# Reading a nanobody interface on a NIPSNAP family protein

The target is a NIPSNAP family protein from Pseudomonas gingeri, and the sequence used here may be a single domain of it. The binding site spans helices, a strand and a connecting loop, with both hydrophobic and charged side chains. The binder is a nanobody of 125 residues.

Target sequence: MITCHVKYVIDPYQLADFEAYSRAWIRIVERLGGTHHGYFLPSEGASNIAYCLFSFASLADYESYRHIALTDPESAALVASVMEKKFILSYERSFMRPLLP

Starting nanobody: QVQLVESGGGSVQAGGSLRLSCAASGYTHSLNVMGWFRQAPGKEREGVAALFIGFGLTYYADSVKGRFTVSLDNAKNTVYLQMNSLKPEDTALYYCAASSQFRWPEEYEKLKFYWGQGTQVTVSA

All structures and binding outcomes here come from computation, not experiment. Numbering is sequential along each chain rather than by an antibody scheme. Each step makes replacements in the running best, initially the starting nanobody, and is compared with it.

## Step 1

R103, in the binder's CDR3, only grazes target L89 and S90. What follows from R to F at position 103?

Prediction: The effect is strongly negative, and the start remains the running best. The variant cannot be placed reliably on the target. The arginine's faint contacts do not explain so large a loss.

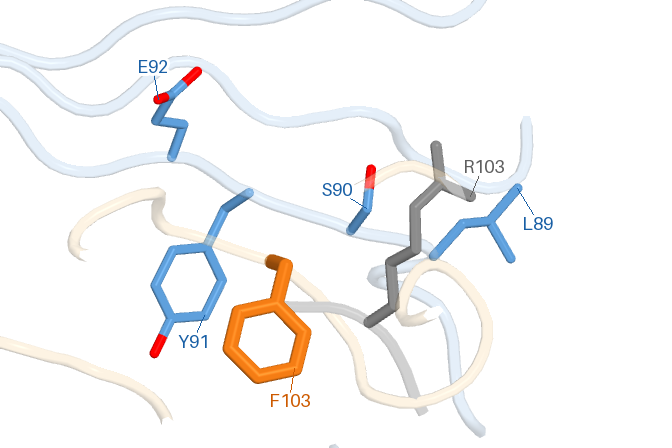
R to F at position 103, overlaid on the earlier design's pose near target L89, S90, Y91 and E92, with the old side chain gray, the new one orange and target residues blue. In every panel, a dashed line is a polar contact in that particular model; only those that persist from model to model count as bonds in the text.

## Step 2

Binder H29 in CDR1 rests against target L59, E63 and F95, with hydrogen bonds to E63 and, through backbone, R66. Binder L57 in CDR2 touches target M83, while binder W104 in CDR3 covers target V82, M83, K86 and L89 and hydrogen-bonds to the I88 backbone. How do H to V at position 29, L to V at position 57 and W to I at position 104 fare together?

Prediction: The set has a large negative effect and is dropped. No dependable binding arrangement emerges. These smaller side chains cannot form hydrogen bonds and probably cover less surface, though none can be blamed individually.

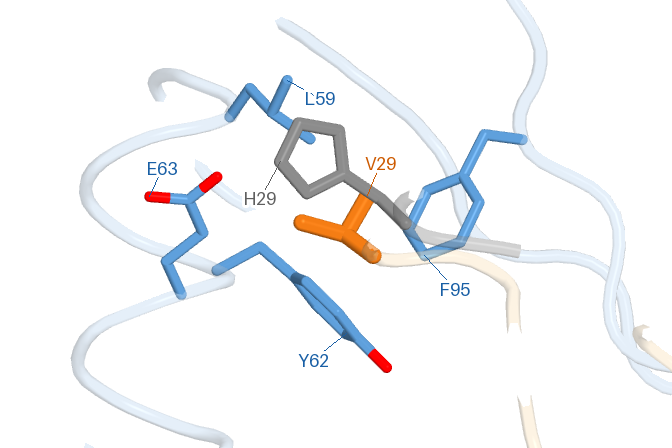
H to V at position 29, with target L59, Y62, E63 and F95.

## Step 3

Binder N32 in CDR1 lies against target Y91 and hydrogen-bonds to it and R93, while binder L57 touches target M83. What comes of N to G at position 32 with L to V at position 57?

Prediction: Strongly negative, so neither is kept. The binder shifts, and G32 has no lasting contact, although V57 still reaches M83. Losing the side chain at 32 is a plausible cause, but it is not tested alone.

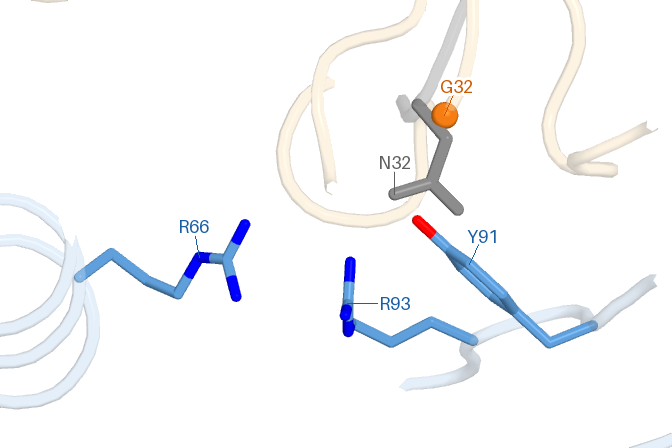
N to G at position 32, with target R66, Y91 and R93.

## Step 4

Binder F102 in CDR3 leans on target Y91, and their backbones are hydrogen-bonded. What does F to W at position 102 do?

Prediction: The effect is positive, and this variant becomes the running best. W102 keeps those contacts and also reaches target S90, while binder N32 loses its hydrogen bond to Y91. The larger ring probably helps by covering more of the strand.

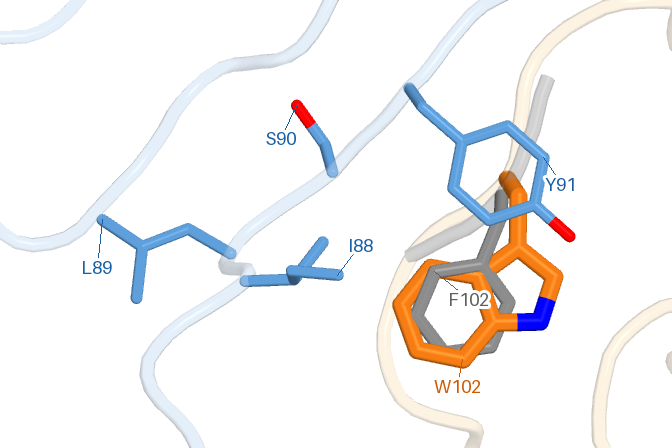
F to W at position 102, with target I88, L89, S90 and Y91.

## Step 5

Binder M34 makes no consistent target contact, R103 brushes target L89 and S90, and W104 covers the target patch from V82 to L89. What happens with M to L at position 34, R to G at position 103 and W to Y at position 104?

Prediction: A large negative effect rules out this combination. The binder moves. Y104 keeps target M83, K86 and the I88 hydrogen bond but loses V82 and L89, G103 grazes only L89, and L34 makes no steady contact. Binder Q101 also leaves target E92. The CDR3 loop may be seated less well, but which replacement causes this is unclear.

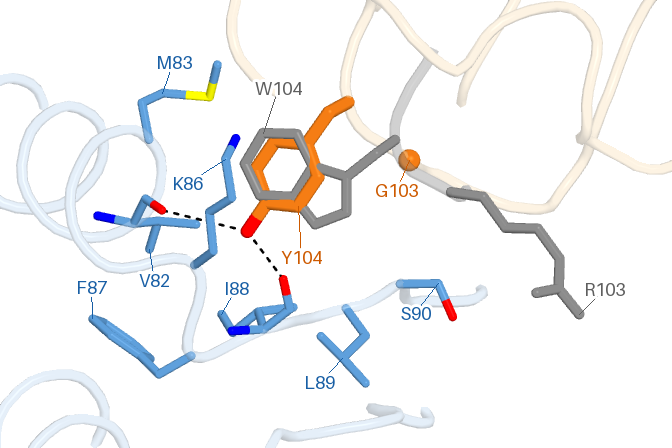
W to Y at position 104 and R to G at position 103, with target V82, M83, K86, I88, L89 and S90.

## Step 6

Binder I53 in CDR2 makes only glancing contact with target R66. What is the effect of I to D at position 53?

Prediction: It is about neutral, and the running best stands. D53 forms salt bridges with target R66 and R93. The charges match, but the cost of stripping water from them may offset the gain here.

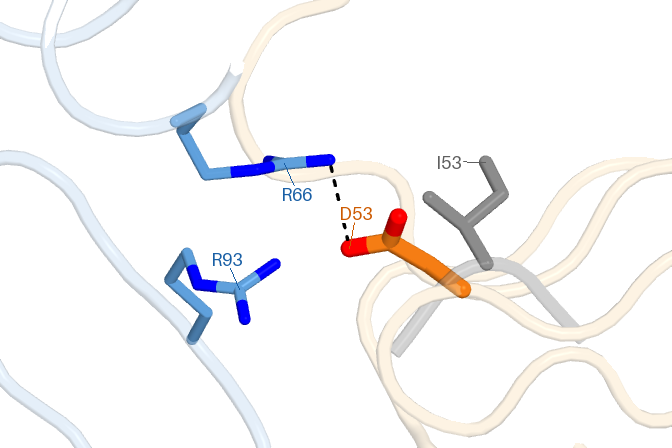
I to D at position 53, with target R66 and R93.

## Step 7

Binder L57 rests against target M83. How does the design respond to L to S at position 57?

Prediction: The effect is again neutral, and the replacement is not kept. The short serine has no regular target contact, suggesting that the leucine's contact with M83 contributes little.

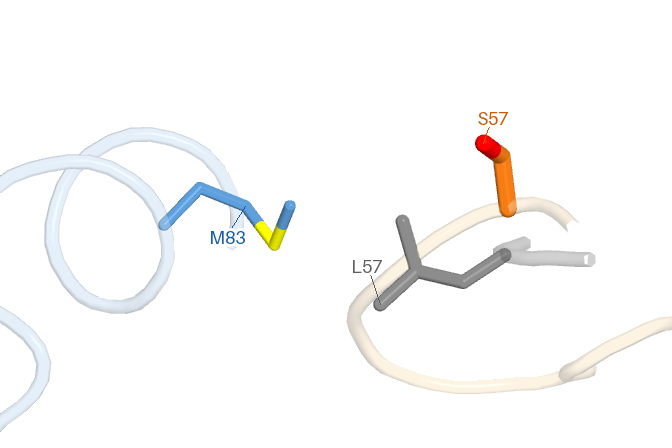
L to S at position 57, with target M83.

## Step 8

Binder H29 meets target L59, E63 and F95, hydrogen-bonding to E63. Binder N32 touches target Y91 and hydrogen-bonds to R93, and binder G54 skims target R66. What follows from H to Y at position 29, N to R at position 32 and G to K at position 54?

Prediction: The trio is strongly negative and is discarded. Its placement on the target is uncertain. Added bulk and positive charge near target R66 and R93 could cause crowding and repulsion.

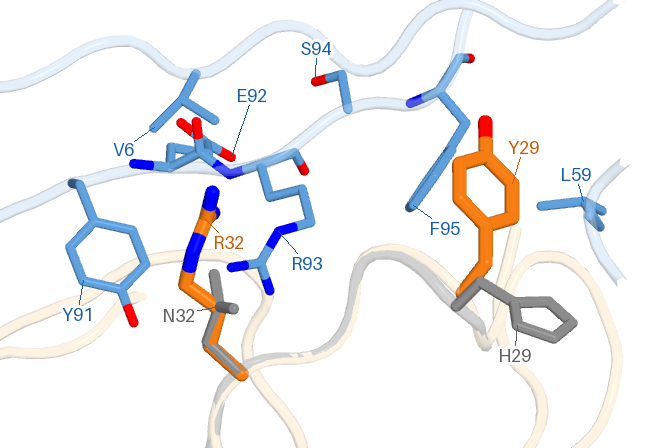
N to R at position 32 and H to Y at position 29, overlaid on the earlier design's pose near target L59, Y91, R93 and F95.

## Step 9

Binder N32 contacts target Y91 and R93, I53 grazes target R66, and W104 covers target V82, M83, K86 and L89 while hydrogen-bonding to I88. How do N to L at position 32, I to D at position 53 and W to Y at position 104 fare?

Prediction: Together they have a positive effect, and all enter the running best. L32 lies along target Y91, E92 and R93. D53 forms salt bridges with target R66 and R93 and a hydrogen bond to Y91. Y104 keeps the tryptophan's contacts and also rests against I88.

Elsewhere, binder E106 gains a salt bridge with target K86, binder F55 leaves target V82 and Y91, and binder S100 loses its hydrogen bond to target E92. Since D53 alone is neutral in step 6, the benefit seems to need at least one of the other replacements.

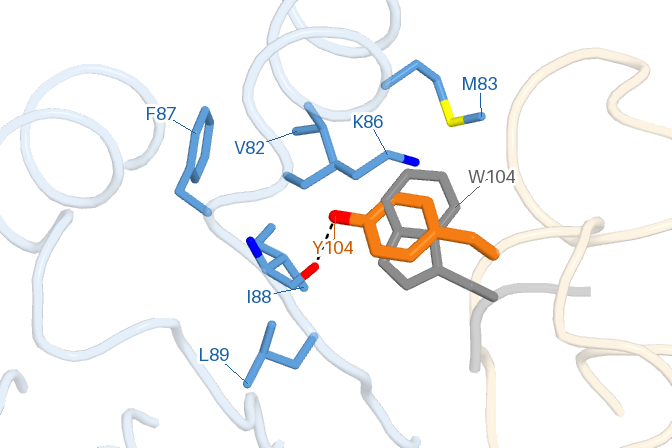
W to Y at position 104, with target V82, M83, K86, I88 and L89.

## Step 10

Binder L32 lies along target Y91, E92 and R93, F55 in CDR2 sits against target A69, L70 and V79, and R103 brushes target L89 and S90. What comes of L to Q at position 32, F to I at position 55 and R to M at position 103?

Prediction: The effect is large and negative, leaving the running best unchanged. No trustworthy complex is obtained. Weaker hydrophobic packing may contribute, though step 1 suggests that losing R103 could be enough.

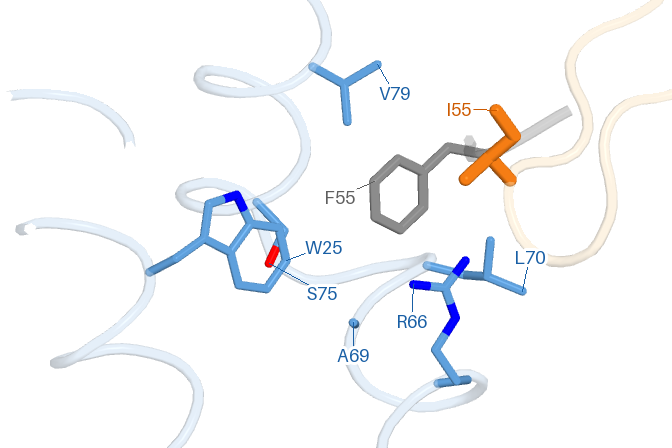
F to I at position 55, overlaid on the earlier design's pose near target A69, L70, S75 and V79.

## Step 11

Binder R103 lightly touches target L89 and S90. What does R to G at position 103 do by itself?

Prediction: It has a negative effect and is not kept. G103 just brushes L89. So small a contact change explains little, and the arginine may instead support the shape of CDR3.

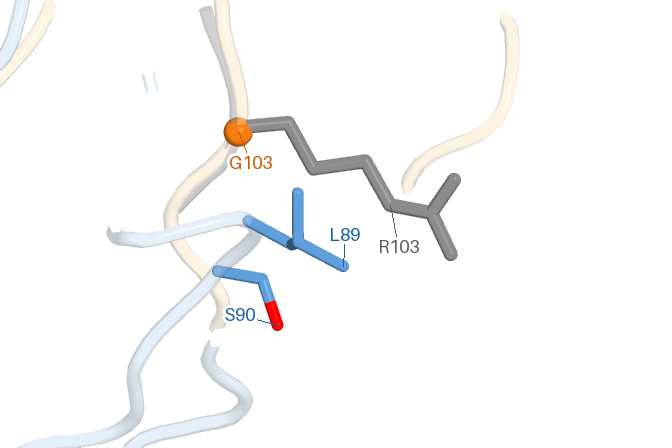
R to G at position 103, with target L89 and S90.

## Step 12

Binder G54 skims target R66. Binder Y104 covers target V82, M83, K86, I88 and L89 and hydrogen-bonds to the I88 backbone. What happens with G to K at position 54 and Y to L at position 104?

Prediction: The pair is dropped after a strongly negative effect. The binder finds no convincing placement. Lysine may repel R66, and leucine lacks the tyrosine's ring and hydroxyl, so either could be responsible.

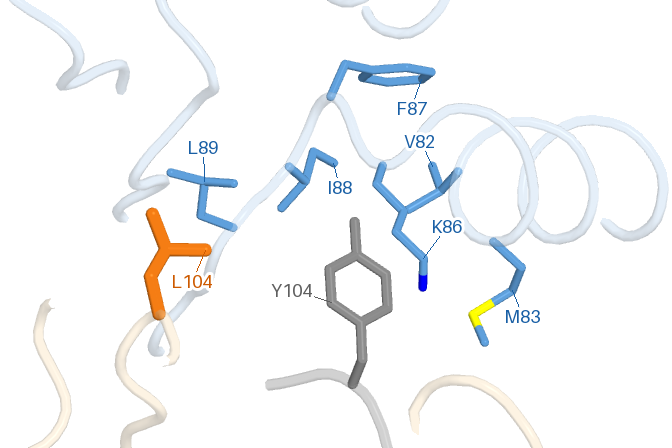
Y to L at position 104, overlaid on the earlier design's pose near target V82, M83, K86, I88 and L89.

## Step 13

Binder D53 pairs with target R66 and R93 and hydrogen-bonds to Y91. What follows from D to N at position 53?

Prediction: Negative, so aspartate stays. N53 only grazes R66 and Y91, and binder F55 picks up target M83 and Y91. Because asparagine is similar in size but uncharged, the charge appears to matter in this design, despite its neutral showing in step 6.

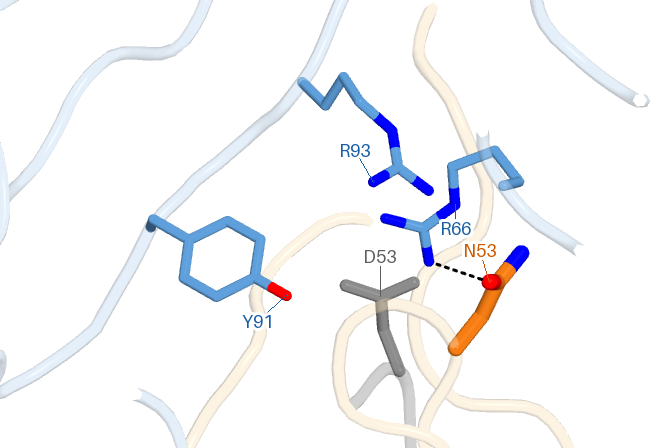
D to N at position 53, with target R66, Y91 and R93.

## Step 14

Binder R103 has only slight contact with target L89 and S90. How does R to L at position 103 fare?

Prediction: Its effect is strongly negative, and arginine is retained. The model offers no reliable complex. As with phenylalanine and glycine, the contacts leave the loss unexplained, which suggests an indirect role for R103.

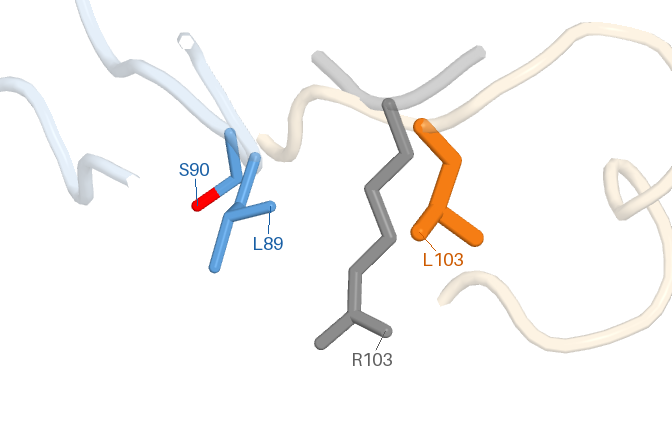
R to L at position 103, overlaid on the earlier design's pose near target L89 and S90.

## Step 15

Binder S100 in CDR3 grazes target Y91 and E92, while Y104 covers the target patch around M83, K86 and I88. What comes of S to M at position 100 with Y to K at position 104?

Prediction: The effect is negative, and the running best holds. M100 only brushes target Y91, E92 and R93. K104 gives up the tyrosine's contacts and brings positive charge near target K86. This probably outweighs the packing and hydrogen bond that binder Q101 gains with target E92.

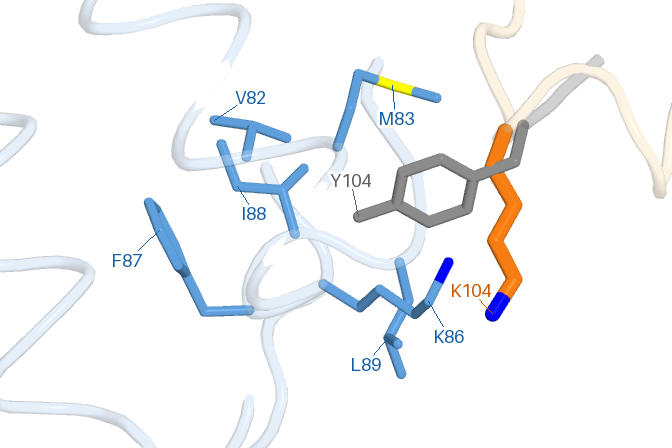
Y to K at position 104, with target V82, M83, K86, I88 and L89.

## Step 16

Binder T28 in CDR1 has no persistent target contact, and L57 touches target M83. What do T to I at position 28 and L to Q at position 57 do?

Prediction: The pair has a positive effect and joins the running best. I28 makes no steady contact either, and Q57 still meets M83. Binder S100 regains hydrogen bonds to target E92 and, backbone to backbone, R93. Binder Q101 settles against E92, while binder E106 loses its salt bridge with target K86. A better fit of CDR3 along the strand may be the reason, but the replaced residues' own contacts do not explain it.

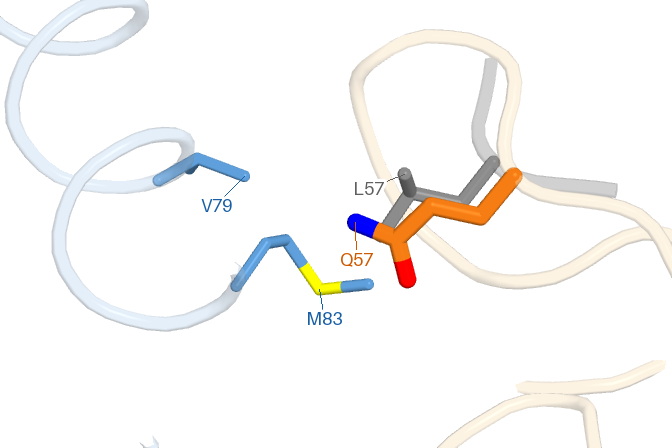
L to Q at position 57, with target V79 and M83.

## The overall best design

The design from step 16 is the best overall, with a confidently modelled interface and a large predicted improvement over the start. It carries the replacements I28, L32, D53, Q57, W102 and Y104.

Final nanobody: QVQLVESGGGSVQAGGSLRLSCAASGYIHSLLVMGWFRQAPGKEREGVAALFDGFGQTYYADSVKGRFTVSLDNAKNTVYLQMNSLKPEDTALYYCAASSQWRYPEEYEKLKFYWGQGTQVTVSA

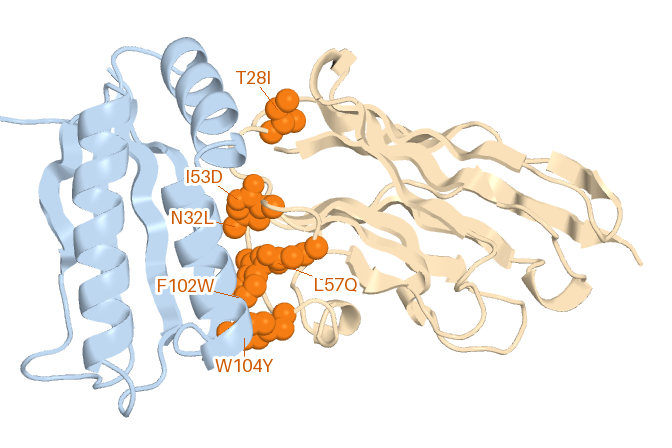
The whole final complex, with the target pale blue, the binder pale orange and side chains that differ from the start as orange spheres.

## What this target wants from a binder

The predictions favor a CDR3 that follows the target strand, with binder S100 and W102 making backbone hydrogen bonds to target R93 and Y91, and binder Q101 beside target E92. Tryptophan is preferred to phenylalanine at 102. Position 104 appears to need an aromatic hydrogen-bond donor, tyrosine or tryptophan, to cover target M83, K86 and L89 and reach the I88 backbone.

Between target R66 and R93, the predictions favor aspartate at binder position 53, in a design that also has L32 against target Y91 and R93. Binder H29 meets target L59, E63 and F95, and binder F55 covers the helical surface around target L70 and V79. Both seem worth keeping, although neither is tested alone. Position 57 looks more tolerant and accepts polar side chains.

The predictions argue against replacing binder R103, however faint its contacts. They also disfavor positive charge at binder positions 32, 54 and 104, near the target's arginines and K86, though that evidence comes only from combined replacements.